Reshaping a nanobody against a diguanylate cyclase

The target is a diguanylate cyclase from Pseudomonadota, possibly just one domain of it: MPVWAALNAVRDGSARITHYIATWFDISARKADEQRISHLAQHDVRTDLPNRALCVERLRLALQQADRHKRRLAVLFIDLDRFKNINDSLGHHIGDAVLRSVSSQLQRGVRSGDTVSRMGGDEFVVILNQP

The starting binder is a nanobody, numbered sequentially rather than by an antibody scheme: QVQLQESGGGLVQAGGSLRLSCATSTHTSSNYLEAWFRQAPGKEREFVAVLDHIDGDTDYANSVKNRFTISRDNAKNTVYLQMNSLKPEDTAVYYCAAIGLILPGVSFTVGVNWGQGTQVTVSS

Structure prediction before any mutation:
Amino acid sequence: MPVWAALNAVRDGSARITHYIATWFDISARKADEQRISHLAQHDVRTDLPNRALCVERLRLALQQADRHKRRLAVLFIDLDRFKNINDSLGHHIGDAVLRSVSSQLQRGVRSGDTVSRMGGDEFVVILNQP
Amino acid sequence: QVQLQESGGGLVQAGGSLRLSCATSTHTSSNYLEAWFRQAPGKEREFVAVLDHIDGDTDYANSVKNRFTISRDNAKNTVYLQMNSLKPEDTAVYYCAAIGLILPGVSFTVGVNWGQGTQVTVSS
């Protein structure tokens, strides 16, 4: 548990220490807020997948690692055919459920070092570090 | 192919309960969303509830939240809609729908299969 703490000496009129006062408080809420703001800036609100910005950053890092280790990586561009038709005809509840279902399936199909991201609309990008 | 068969509709008094069933085929079960829609006479078909077949996530129309519950029995390949505190406004033909991903290669195709519908009538 993260805490902020201070210890202060209390002195009498002759500057002798008579006792100490310890002050502390839990900063977990502030740290949680900072983590939440960073998460929102890097993730898609509907699927919680990495957004375009985080995807590009992860691709940059993955390319550096692949070059250093003389390995290949794969980038998959995935779109949902007829998604606009489904969203328009069945409504946003179904459209959002489709996006979340695709997100879950893609995440189950990759390893922990791989990246699944949503670029927006009906587009997903998958980075496979060891194809 | 997914085949859908609804049952459980009928006549009920306001305040009562019904449970609708939708038997789904066992041909393919992965990556399906299962949903209920309803259509009252003279109105457009409207969303009621959706269930993600794999992870169990659900969502509901605001008009039925806290009164209706969608659920699935995986052993029976059956989706249920438990309808409580029924109102005359819930009178409609209720349709079960399966929304699936068809992967004929590197792209996903989203498809919908509909049941025949079951009548629910709520008397005042």

The site is mostly helical. It runs from target I86 and L90, past H93, I94, A97 and V98, to a more polar stretch that includes S101, S104, Q105 and R108. Alongside lie a strand carrying F77, I78 and D79 and a loop carrying L80 and D81. Every structure and outcome here is a model's prediction, and none has been measured in a lab.

At the start, binder L33, F37, F47, V50, I99 and W114 cover the target's hydrophobic surface from L90 to V98. Binder D59 hydrogen-bonds to target H93, and binder N31 to target Q105. In CDR3, binder F108 reaches the strand and loop, while V110 rests on target I86. This design is the current lead, and each candidate is built on the lead and compared with it.

If L33Y's tyrosine and a histidine at 107 are introduced, as L33->Y + S107->H, the target is predicted to find the binder a much looser partner. Binder L33, in CDR1, sits against target A97 and V98, while S107 in CDR3 only grazes target D79. The candidate has no reliable pose, so its new contacts are unknown. A tyrosine may be too bulky where leucine fits closely, though the pair does not separate the two effects.

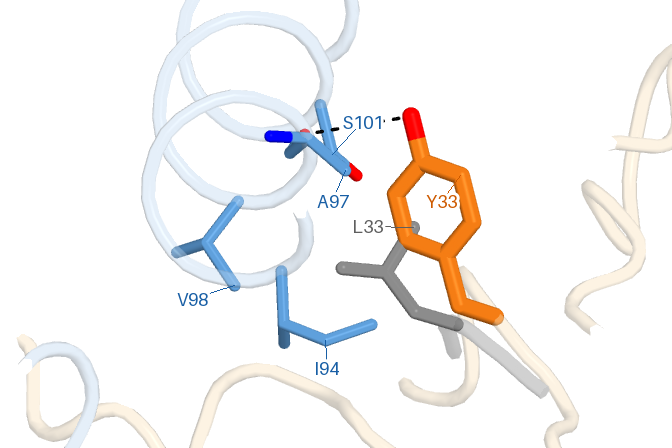
L33->Y near target I94, A97, V98 and S101, with the old side chain gray, the new one orange and target residues blue. The close-ups each come from a single predicted structure, whose polar contacts are dashed; the description keeps to bonds found in a majority of the models.

V50->Y + D59->Y + V112->M versus the current lead: predicted binding is far weaker. In CDR2, binder V50 lies on target I94 and A97, and D59 bonds to target H93. Binder V112 in CDR3 just brushes target I86 and L90. The model cannot place this candidate with confidence. Two large rings could crowd the helix, and the carboxylate that meets H93 is gone.

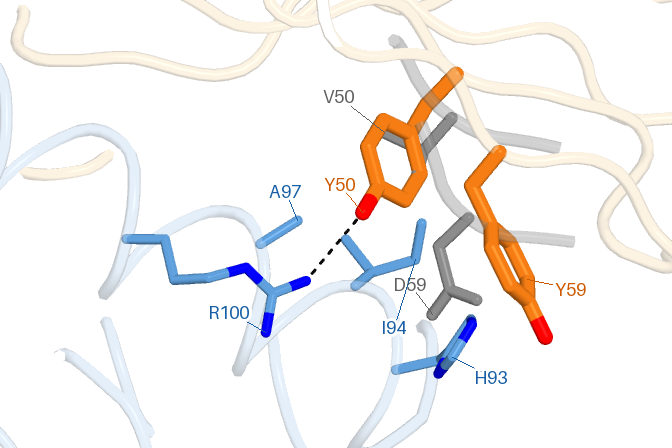
V50->Y + D59->Y beside target H93, I94, A97 and R100.

Next comes S107->Q + F108->S, which leaves modelled binding essentially unaffected. Binder F108 packs against target I78, L80 and L106, and its backbone hydrogen-bonds to the backbones of target D79 and D81. Serine keeps only the L80 contact and the D81 bond, while binder Q107 grazes D81. Losing so much hydrophobic contact would ordinarily be costly, and the contacts do not explain why it is tolerated. The lead stays.

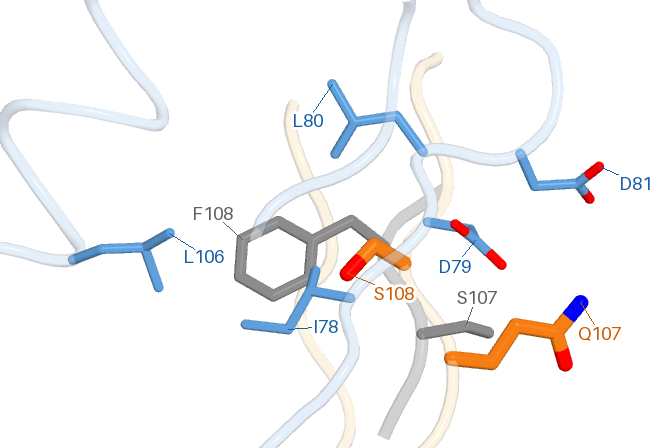
S107->Q + F108->S with target I78, D79, L80, D81 and L106.

N31->P + D59->I renders the binder less sticky toward the target in the prediction. Proline at binder 31 loses the hydrogen bond and packing with target Q105. Isoleucine at 59 has no polar group to offer target H93, and only skims it and R100. Binder T109 and V112 pick up contacts with target R82 and L90, respectively, but these apparently do not make up for the lost polar interactions.

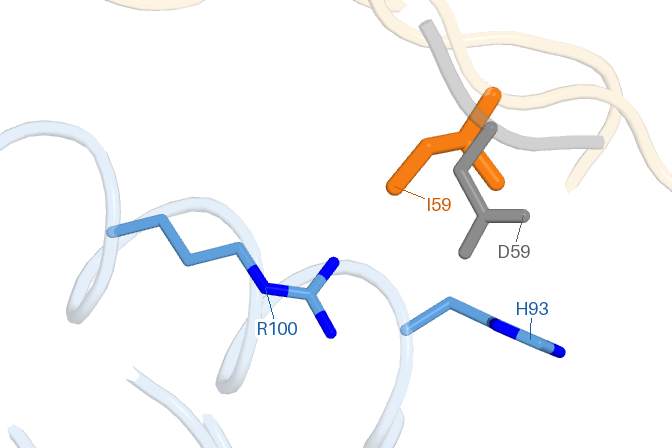
D59->I beside target H93 and R100.

The computed outcome of D59->L + V110->D is a large loss in engagement, with no dependable pose. Leucine cannot keep the side-chain hydrogen bond from binder 59 to target H93. Aspartate at binder 110 puts a charge where valine meets the hydrophobic target I86, and shielding a charge from water is expensive. Either could contribute.

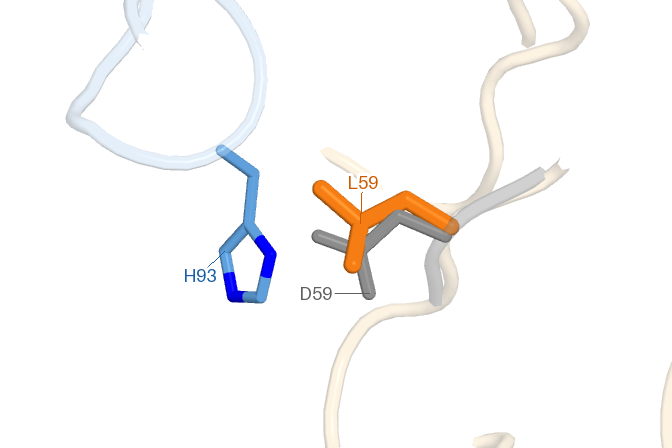
D59->L near target H93, with the variant laid onto the earlier design's pose.

With S107->G + F108->L in place, the target is predicted to be engaged about as well as by the current lead. Binder G107 grazes target D79, as serine does. Binder L108 contacts target L80 and V102, giving up I78, L106 and the backbone bonds to D79 and D81. Together with the serine result, this suggests that position 108 does not need an aromatic ring. The lead is retained.

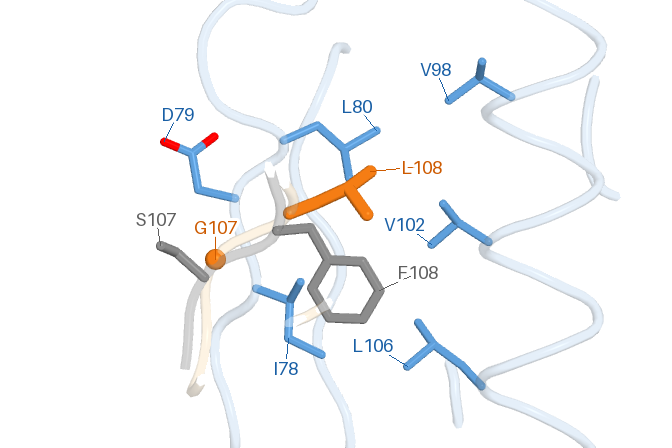
S107->G + F108->L among target I78, D79, L80, V98, V102 and L106.

If I99->Y + L101->I is engineered into CDR3, the target is expected to find a far looser partner. Binder Y99 still lies on target L90 and I94, and I101 trades faint contact with target V102 and Q105 for packing on V98. Binder L103 also reaches target Q105. However, binder F37 loses target L90, and binder F108 loses target I78 and its backbone bond to D79. The larger tyrosine may keep its own contacts while displacing those of its neighbors.

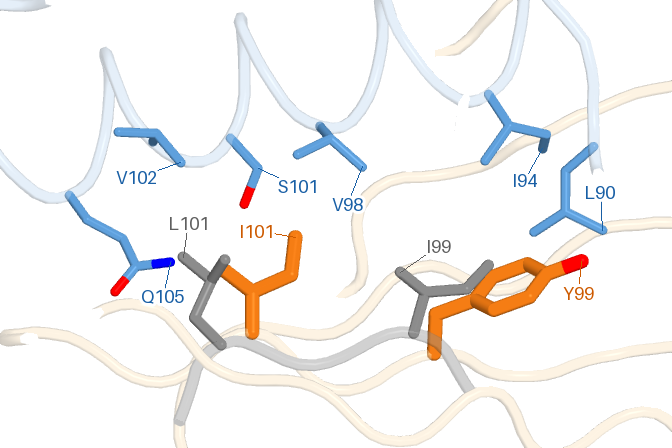
I99->Y + L101->I with target L90, I94, V98, S101, V102 and Q105.

D59->L + I99->Y versus the current lead: far weaker in the model. No convincing pose emerges. The pair removes the binder carboxylate facing target H93 and again enlarges the side chain over target L90 and I94. Each substitution has now appeared in another large loss, which casts suspicion on both without isolating either.

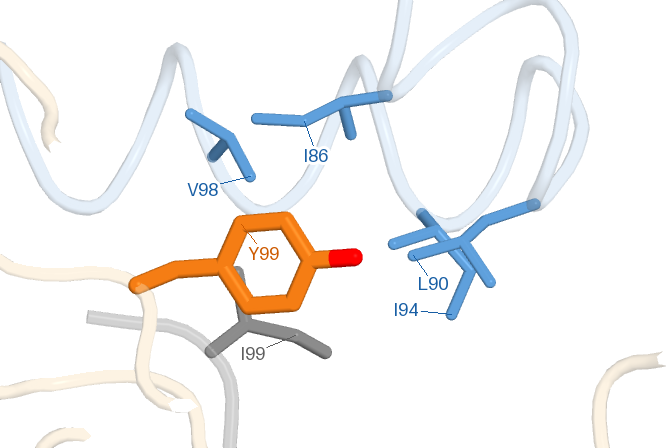
I99->Y beside target I86, L90, I94 and V98.

Here the candidate is A35->G + D52->E + S107->A, and predicted binding is diminished. Glycine at binder 35 gives up a faint contact with target I94. The longer E52 in CDR2 turns a light touch on target S101 into a hydrogen bond, and A107 still grazes target D79. Binder D55 gains a salt bridge to target R108, and binder V112 packs against target L90. These gains do not explain a loss. Perhaps glycine loosens the binder's own structure beneath the interface.

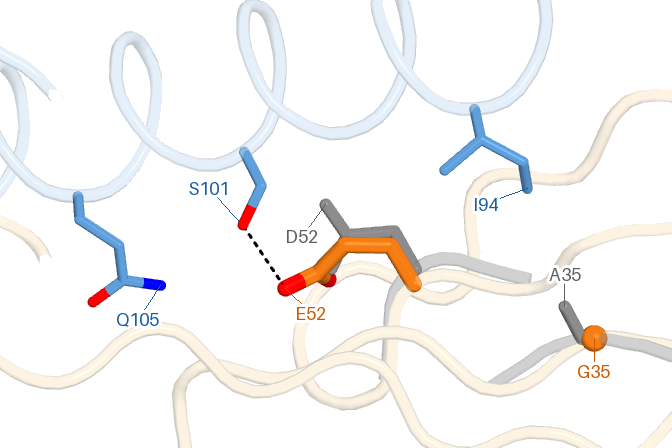
A35->G + D52->E with target I94, S101 and Q105.

N31->K + D59->E makes the modelled binder less sticky. Glutamate at binder 59 keeps the hydrogen bond and packing with target H93 and adds a salt bridge to target R100. Lysine at binder 31, like proline earlier, loses hold of target Q105. That is the visible cost and the likelier cause, although the longer acid may carry a penalty of its own.

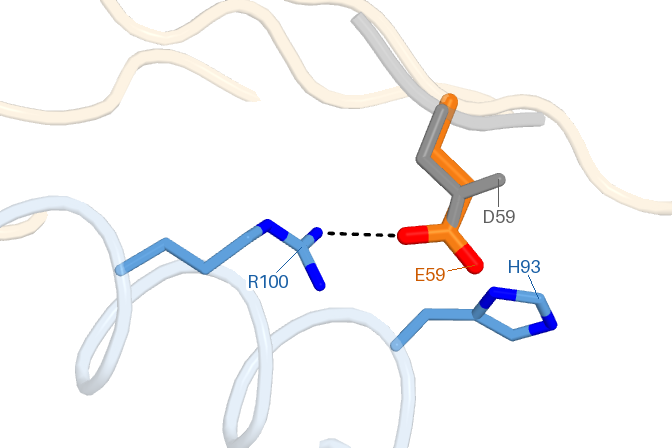
D59->E beside target H93 and R100.

For I99->A + T109->L, the predicted result is a large loss, and the binder finds no settled position. Binder T109 has no consistent target contact to give up, whereas alanine at 99 removes most of the side chain covering target L90 and I94. With tyrosine also faring badly, the inference is that this spot suits a medium-sized hydrophobic residue.

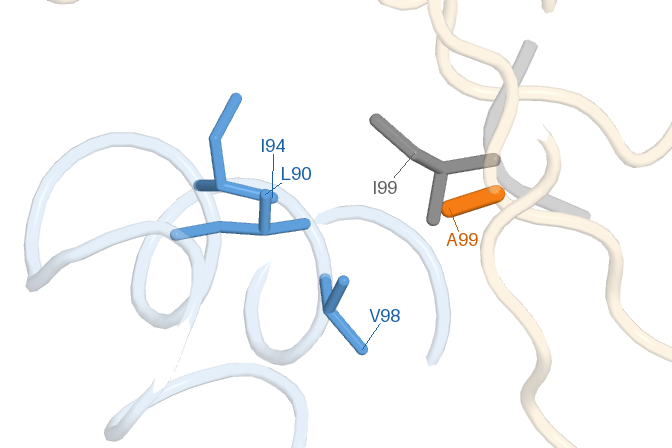
I99->A near target L90, I94 and V98.

With I54->K + S107->F in place, computed engagement is about level with the current lead. Binder K54 in CDR2 sits more closely against target R108 than isoleucine does, and binder F107 does the same against target D79. Neither pairing is complementary: one brings positive charges together, and the other sets a nonpolar ring beside an acid. That may be why closer contact earns nothing, and neither substitution is kept.

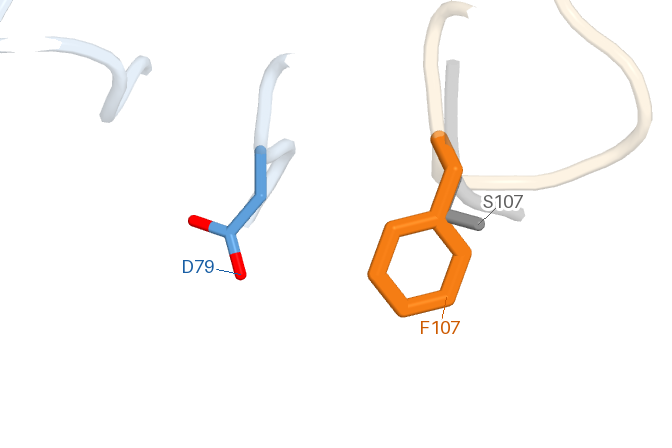
S107->F beside target D79.

If D59->I + S107->T is introduced, the target is predicted to find a looser partner. Binder I59 packs against target H93 and A97, and binder T107 against target D79 and D81, but the hydrogen bond to H93 is gone. Since position 107 has accepted quite different side chains, the loss probably comes from 59, where hydrophobic contact seems a poor replacement for aspartate.

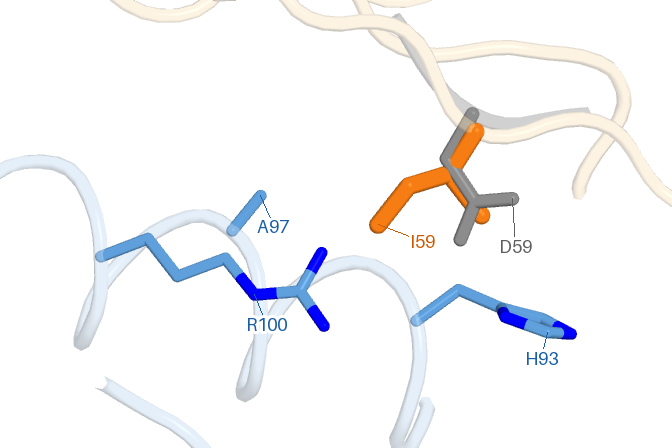
D59->I with target H93, A97 and R100.

L101->V + V106->N + S107->K versus the current lead: predicted binding is stronger. Binder L101 only brushes target V102 and Q105, but the smaller valine settles against target V98 and S101 and makes a backbone hydrogen bond to Q105. Binder 106, previously without steady contact, now pairs backbone to backbone with target D79. Binder K107 lies against target D79 and D81 and forms a salt bridge with D79, giving this acidic edge a complementary charge. Any of the three may contribute, and all are carried into the new lead.

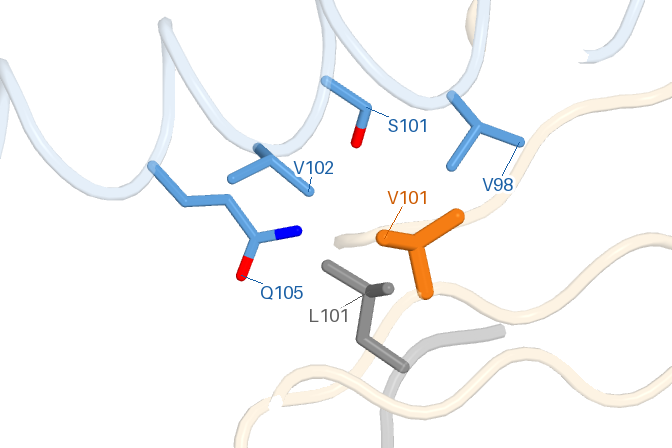
L101->V among target V98, S101, V102 and Q105.

Now consider T28->L + D52->N, which enhances modelled binding. Binder 28 in CDR1 has no steady target contact before or after, and N52 grazes target S101 just as aspartate does. Elsewhere, binder I54 gains contact with target S104, while binder N31 loses a hydrogen bond it makes to target R108 in the lead. The contacts offer no clear explanation, though removing a charge near the helix might help. Both substitutions join the lead.

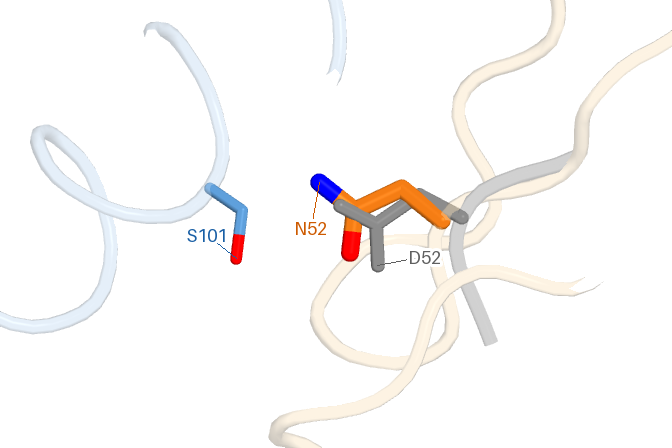
D52->N beside target S101.

D55->N + P104->R renders the binder stickier in the prediction. Binder 55 in CDR2 touches target S104 lightly either way, and binder 104 in CDR3 stays without steady contact. Binder K107 even loses its packing on target D79, though the salt bridge remains. The gain may come from the more positive charge or from freeing the loop of a proline, but the contacts do not say. This candidate becomes the current lead.

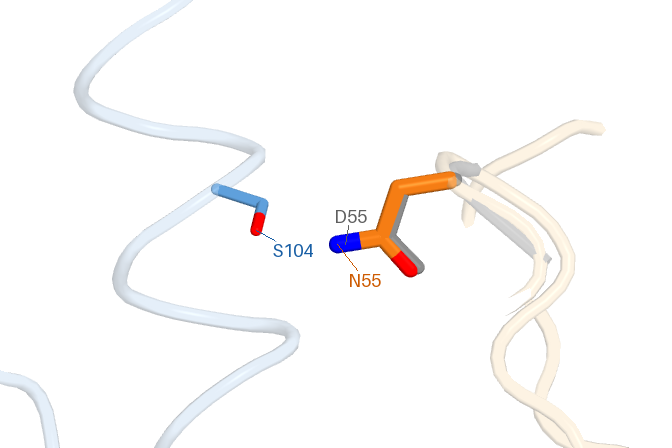
D55->N beside target S104.

The computed outcome of L33->I + T109->R + V110->W is no real change. Binder I33 keeps target A97 and V98 and adds S101. Binder R109 turns a faint contact with target D81 into a salt bridge. Binder W110 keeps target I86, adds N85 and hydrogen-bonds to the D81 backbone. Elsewhere, binder N52 bonds to the backbone of target A97, while binder V101 loses target S101. The richer interface brings no predicted benefit, and the lead stays.

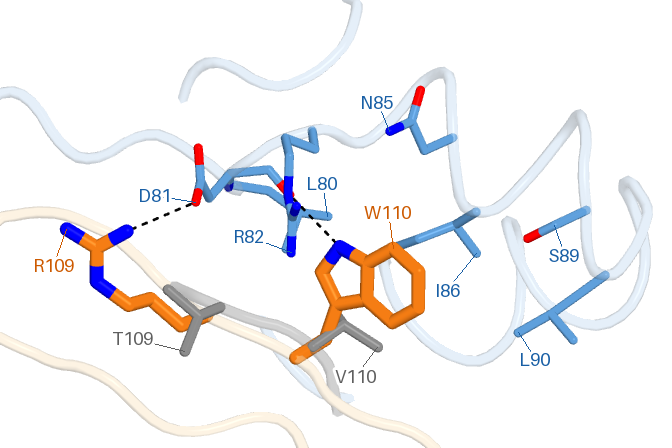
T109->R + V110->W with target L80, D81, R82, N85, I86, S89 and L90.

With N52->D + N55->D + K107->S in place, the target is predicted to be engaged about as well as by the current lead. All three restore starting residues. Binder D52 loses its light contacts with target R100, S101 and S104, while binder D55 gains a hydrogen bond to S104 and a salt bridge to R108. Binder S107 holds target D79 by a hydrogen bond instead of a salt bridge. These changes may offset one another, or the earlier gains may owe more to their companion substitutions. The lead is kept.

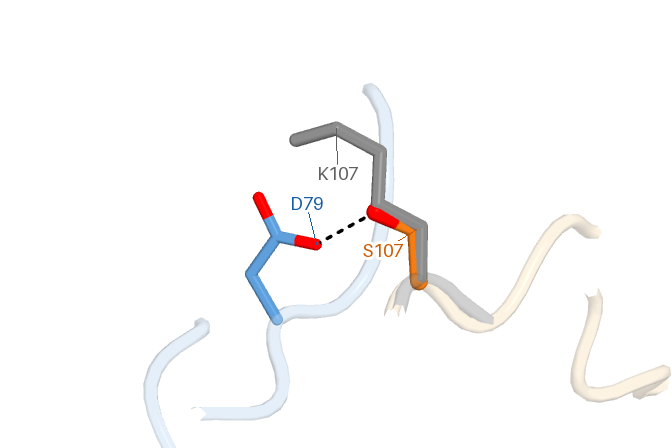
K107->S beside target D79.

The best design overall carries T28->L + D52->N + D55->N + L101->V + P104->R + V106->N + S107->K. It has a confidently modelled interface and is predicted to bind far better than the start.

Its sequence is: QVQLQESGGGLVQAGGSLRLSCATSTHLSSNYLEAWFRQAPGKEREFVAVLNHINGDTDYANSVKNRFTISRDNAKNTVYLQMNSLKPEDTAVYYCAAIGVILRGNKFTVGVNWGQGTQVTVSS

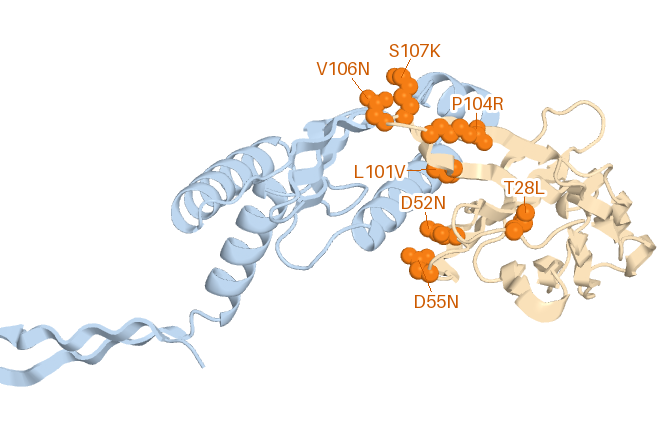
The whole final complex, with the target pale blue, the binder pale orange and side chains that differ from the start as orange spheres.

The predictions favor a closely fitted hydrophobic cover over target L90, I94, A97 and V98, supplied by binder L33, F37, F47, V50, I99 and W114. Leucine or isoleucine works at binder 33, and isoleucine suits 99. Candidates with tyrosine at 33, 50 or 99, or alanine at 99, all fare much worse, though always alongside other substitutions. Over target I86, binder 110 accepts valine or tryptophan, while an acid looks risky.

Around that core, the predictions favor keeping binder D59 against target H93 and binder N31 against target Q105, since every candidate replacing either loses ground. The best design also fits the compact binder V101 against target V98 and S101, with I54 and S30 meeting target R108. Along the target's D79 to D81 edge, it uses backbone pairing from binder N106 and F108 and a salt bridge from K107, although 107 and 108 tolerate varied side chains. Extra contacts alone do not reliably improve the prediction, so the safest course is to preserve the core's fit and its polar neighbors and to explore the surrounding loops.